The target is the phosphate-specific transport system accessory protein PhoU from Phycisphaerae.

Target sequence: MSVHFIELLEQLHRRCLNMAALVQAAVEQSSQALLTASVETARVVMDNEGQIDAEEVEIERAAINLLARHQPAATDLRTVFAIVKINSDLERIGDCAFNIAQMIAPLAAAPVELPHDLRIMAETTLKQVGDTTRCLANRDPVLANQVCRGDDVVDALYHQIYQDMQTGMAQNKDRVASDLAFIMVAKNLERIADHCTNIAEEVVFLVRGQIIRHTHTQE

Starting minibinder sequence: MITEEELARILFEELKKRGKELKIKPGPDGPEMSPAAFNEVDDELEEIADKLAEENPEYKELYKEKQIAVLAKLYFIYAEYIEEKQ

All structures and effects described here were computed, and none was measured in an experiment.

The first mutant was D29E/P35N/A72L. In the starting binder, loop residue D29 lay against the target's Q171, P35 in helix 2 against its Y162, and A72 in helix 3 against its A177. The mutant came out behind in the prediction, and the start remained the working design. No reliable bound arrangement emerged, so the loss could not be traced to any one replacement.

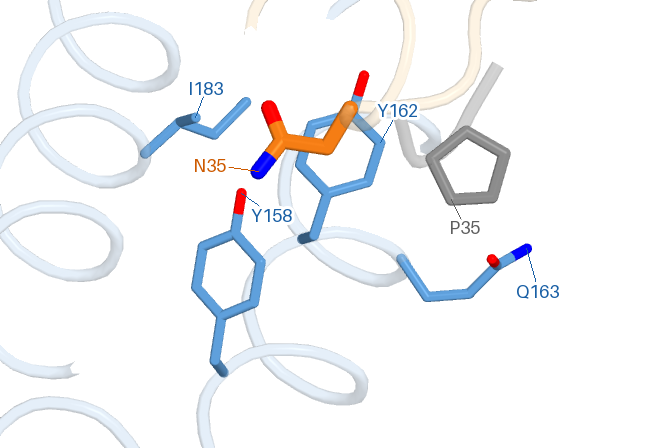
P35N overlaid on the earlier pose near target Y158, Y162, Q163 and I183, with the old side chain gray, the new one orange and target residues blue. Throughout, dashed lines are the polar contacts of just the one model drawn; the text counts only contacts that most of the models share.

P31S/I68M/L71M altered strand 2 and helix 3. The backbone of P31 had hydrogen-bonded to the target's Q166, I68 had nestled among its M103, A177, L180 and A181, and L71 had grazed its L180 and M184. Predicted binding was reduced, and the model could not place the binder with confidence. Every replacement introduced a more flexible residue, which may have loosened the fit, but their effects could not be separated.

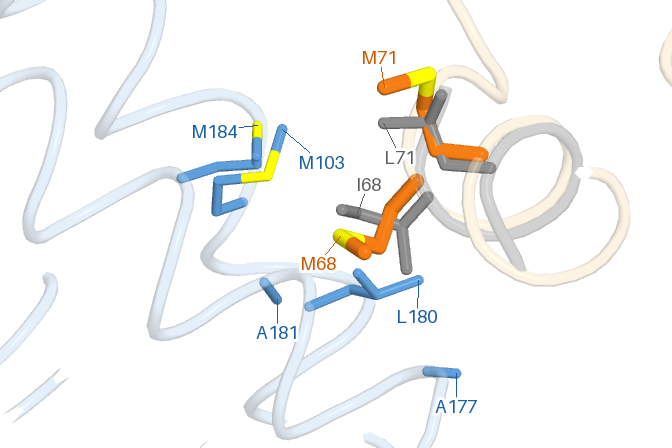
I68M/L71M overlaid on the earlier pose, with target M103, A177, L180, A181 and M184.

E32D shortened an acidic side chain in strand 2 that had only brushed the target's Q166. This mutant was expected to be a weaker binder, and its position on the target was uncertain. So marginal a contact did not explain the loss. Aspartate is less suited to strands than glutamate, so the cause may have lain in the binder's own structure.

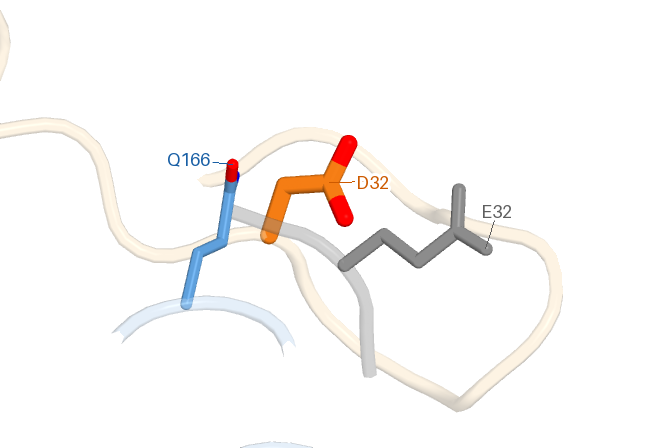
E32D beside target Q166.

A72L was then made alone, enlarging the small helix 3 residue that faced the target's A177. Predicted binding was weaker, with no dependable pose. Two facing alanines let helices approach closely, and leucine probably needed more room than the gap offered. This replacement could by itself have accounted for the first mutant's loss, which left the effects of D29E and P35N open.

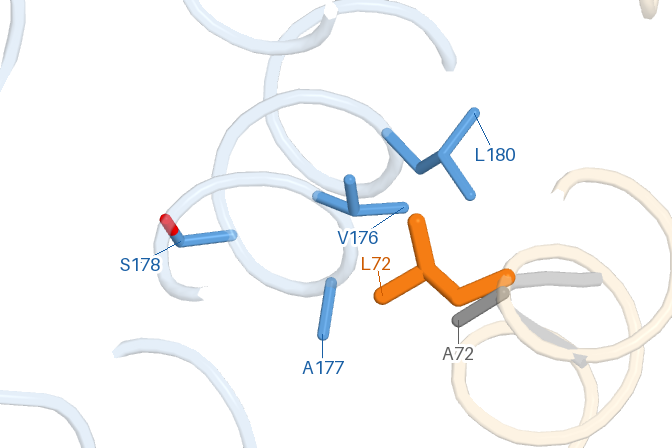
A72L overlaid on the earlier pose, with target V176, A177, S178 and L180.

E65Y put an aromatic ring in place of a helix 3 glutamate that had no lasting contact with the target. The mutant came out ahead in the prediction and became the working design. Y65 made no lasting contact either, but helix 2 engaged more fully: F38 reached the target's I183, D42 met its M184, and D43 formed a salt bridge with its K187. Meanwhile the binder's M33 lost touch with target M169. The benefit was presumably indirect, perhaps a small change in how the binder's helices sat.

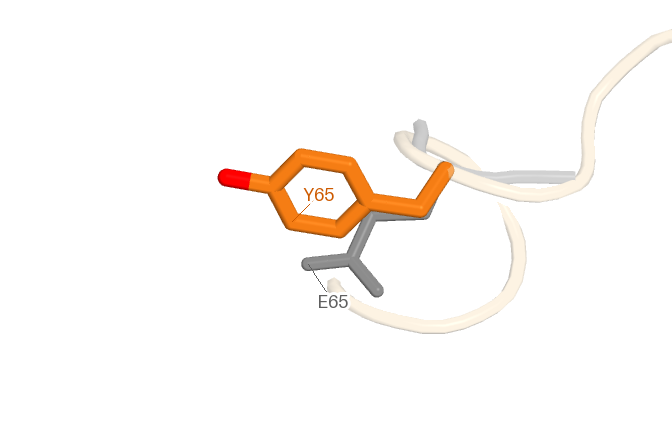
E65Y, with no target residue close enough to be drawn.

N39H/D42N/I68V touched both of these helices. N39 had hydrogen-bonded to the target's Y158 and leaned on its K187, D42 had formed a salt bridge with K187 while touching M184, and I68 had filled the hydrophobic patch around target L180. Predicted binding was greatly reduced, and no trustworthy complex was obtained. Neutralizing D42 removed the charge needed for its salt bridge, histidine changed the hydrogen-bonding geometry, and valine offered less nonpolar surface. Any of these could have contributed.

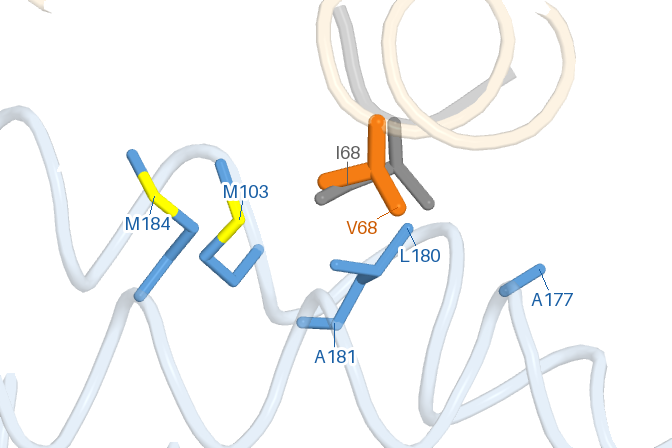
I68V overlaid on the earlier pose, with target M103, A177, L180, A181 and M184.

I68L exchanged the isoleucine lying against the target's M103, A177, L180 and A181 for its isomer. The mutant fell far behind the working design in the prediction and had no well-defined binding position. Leucine matches isoleucine in size and is similarly hydrophobic, but it branches one carbon farther from the backbone. The patch therefore seemed to select for shape as well as nonpolar character.

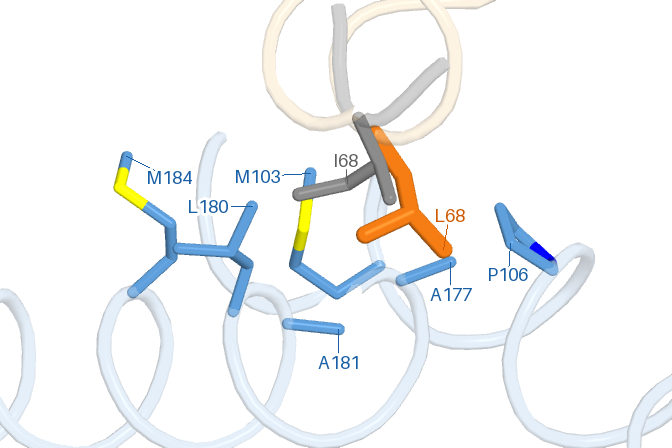
I68L with target M103, P106, A177, L180, A181 and M184.

Y75K replaced the helix 3 tyrosine that rested on the target's M169 and V176. A much weaker binder was expected, and the model settled on no convincing pose. Lysine lacks the broad face of a ring, and it probably covered these nonpolar side chains poorly while bringing a charge close to them.

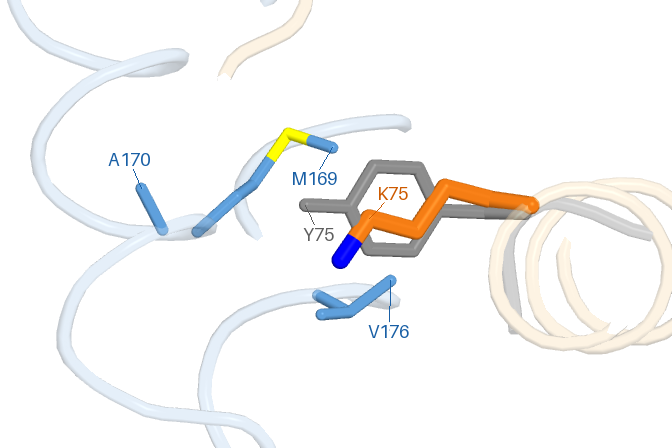
Y75K overlaid on the earlier pose, with target M169, A170 and V176.

P31Q returned to strand 2, where the proline touched the target's A170 and hydrogen-bonded through its backbone to Q166. Predicted binding was much weaker, again without a secure placement. Glutamine could in principle have made the same backbone bond, so the likelier cause was the loss of proline's ring, which restricts the chain's conformation. The earlier mutant containing P31S was consistent with that reading.

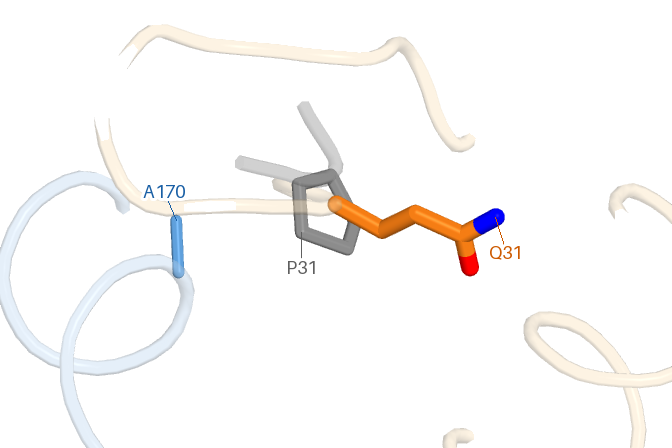
P31Q overlaid on the earlier pose, beside target A170.

In E32I/F38Q/D43E, the original E32 had been at the fringe of the target's Q166, F38 had lain against its Y162, I183 and M184, and D43 had paired with its K187. The combination came out far behind in the prediction and yielded no reliable complex. Putting polar glutamine on a hydrophobic surface was a plausible cause, although none of these replacements was tested alone.

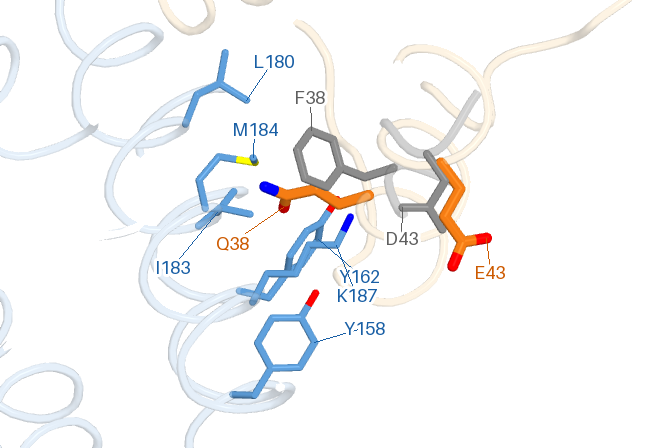
F38Q/D43E overlaid on the earlier pose, with target Y158, Y162, L180, I183, M184 and K187.

D29N removed the charge from the loop aspartate that sat against the target's Q171, keeping nearly the same shape. Predicted binding was greatly improved, and this mutant, which retained E65Y, became the working design. N29 itself only skimmed the target's T167, A170 and Q171, but nearby contacts shifted. The binder's E32 settled against target Q166 and its P35 reached H159, while P31 lost its contacts with Q166 and A170, and S34 lost its backbone hydrogen bond to Y162. A neutral amide may have been easier to seat beside this uncharged stretch of the target, though the contacts alone did not account for so large a gain.

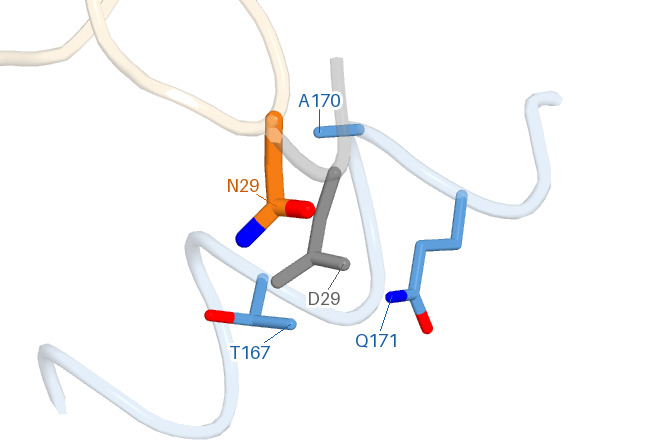
D29N with target T167, A170 and Q171.

A36E added an acidic side chain at a helix 2 position with no persistent target contact. Predicted binding was essentially unchanged, and the replacement was not kept. E36 did form a hydrogen bond to the target's H159. At the edge of an interface such a bond competes with water, which may be why it brought no clear benefit.

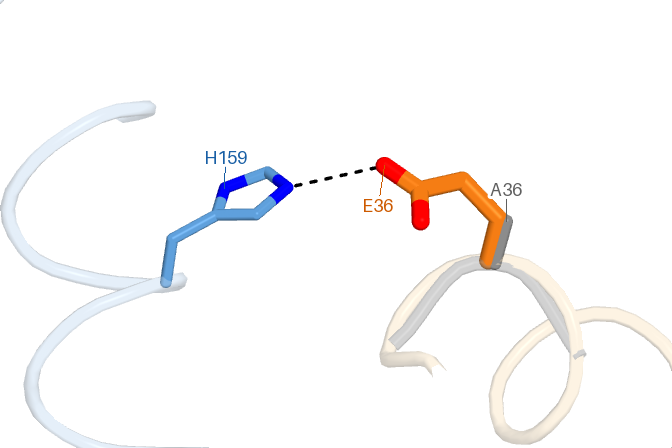
A36E beside target H159.

E32V/P35F/Y78M combined replacements in strand 2, helix 2 and helix 3. E32 had been lying against the target's Q166 and P35 against its H159 and Y162, while Y78 had no regular partner on the target. This mutant was expected to be a stronger binder, and all three replacements passed into the working design. V32 kept the contact with Q166, F35 spread across Y158 as well as H159 and Y162, and M78 stayed clear of the target. Elsewhere, N29 closed onto target A170, E46 formed a salt bridge with R191, and N39 traded its packing against K187 for a hydrogen bond, while F38 lost M184. Phenylalanine plausibly suited the target's aromatic cluster and valine the binder's strand, but the gain could be credited only to the set.

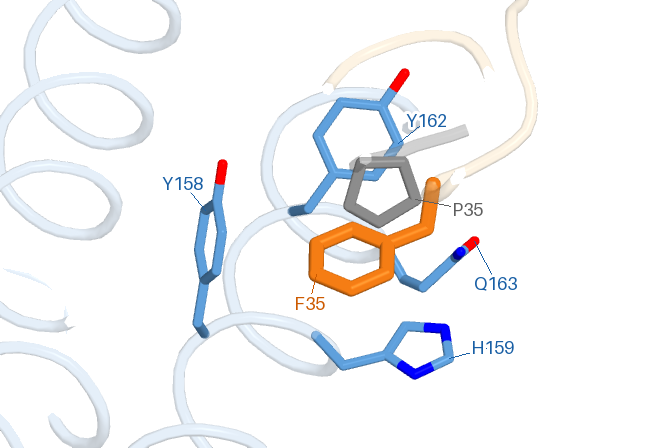
P35F with target Y158, H159, Y162 and Q163.

K66R swapped one positive side chain for another at a helix 3 position that did not consistently touch the target. It came out about level in the prediction, so the lysine stayed. R66 found no steady partner either, and keeping the same charge away from the interface probably altered little.

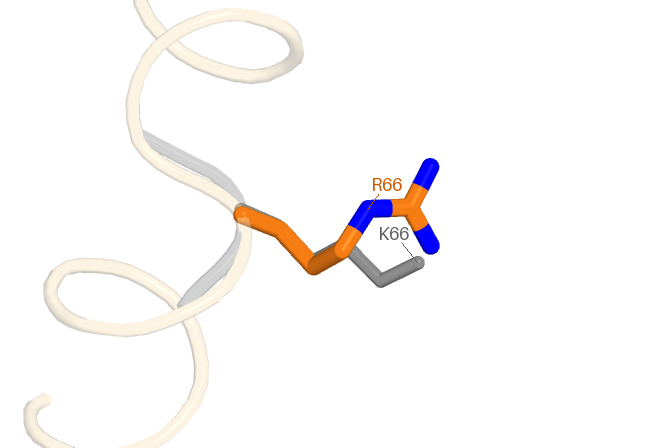
K66R, with no target residue near enough to be drawn.

D42E lengthened the helix 2 acid that lay against the target's M184 and K187 and formed a salt bridge with the latter. Predicted binding remained about the same, and the working design kept D42. E42 preserved those contacts and added a salt bridge to target R191. That arginine was already paired with the binder's E46, so another partner may have offered little, especially from a more flexible side chain.

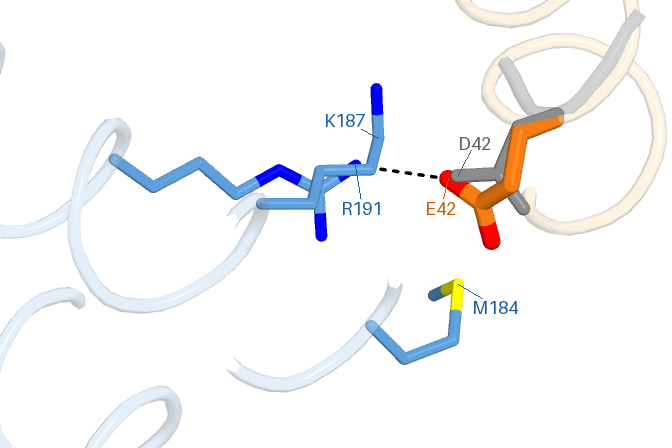
D42E with target M184, K187 and R191.

I68K placed a charge on the helix 3 residue that by then contacted the target's M103, A177, L180, A181 and M184. Predicted binding was weaker, and the replacement was dropped. K68 touched only M103 and P106, leaving the rest of the patch. The loop and strand also shifted: P28 met target A170, N29 exchanged packing for hydrogen bonds to the backbone of M169 and A170, and V32 and M33 lost their contacts with Q166. Lysine probably turned away to avoid burying its charge, and the new contacts apparently did not compensate.

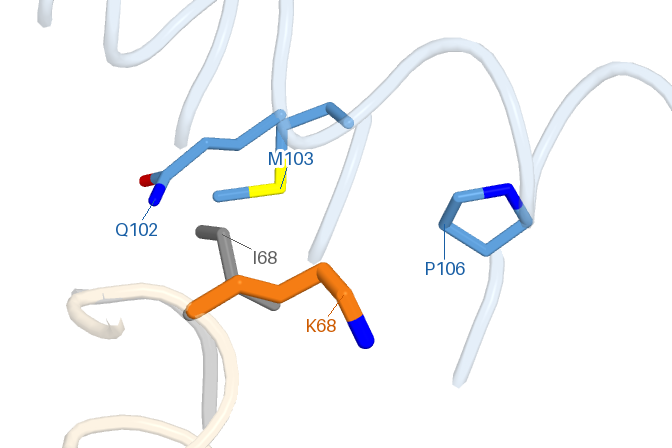
I68K with target Q102, M103 and P106, the earlier binder overlaid on the new pose.

The best design overall was D29N/E32V/P35F/E65Y/Y78M. It was expected to be a much stronger binder than the start, and its interface was modelled with confidence.

Final sequence: MITEEELARILFEELKKRGKELKIKPGPNGPVMSFAAFNEVDDELEEIADKLAEENPEYKELYKYKQIAVLAKLYFIMAEYIEEKQ

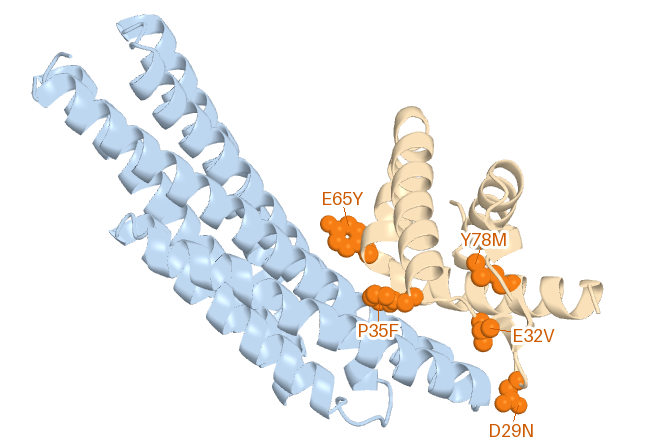
The whole final complex, with the target pale blue, the binder pale orange and the side chains that differ from the start as orange spheres.

The predictions favored a binder whose helix 3 fitted the target's nonpolar surface closely. That meant isoleucine at 68 against target M103, A177, L180, A181 and M184, a small residue at 72, and an aromatic ring at 75 over M169 and V176. Leucine or lysine at 68, leucine at 72 and lysine at 75 each reduced predicted binding on their own. The binder's L71 on target M184, F76 on K173 and V176, and K64 beside E49 and F98 completed this face, though none was tested individually.

On helix 2, the favored design set the rings of F35 and F38 against the target's Y158, H159, Y162 and I183, with N39 hydrogen-bonding to Y158 and K187. Acids at binder positions 42, 43 and 46 complemented target K187 and R191. Either aspartate or glutamate served at 42, and extra polar bonds from positions 36 or 42 brought no predicted gain.

In the loop and strand, the predictions favored neutral asparagine at 29 near target A170 and proline at 31. Valine was accommodated at 32 beside target Q166, whereas aspartate there was one to avoid. Tyrosine at 65 was also favored over glutamate, despite having no steady contact with the target.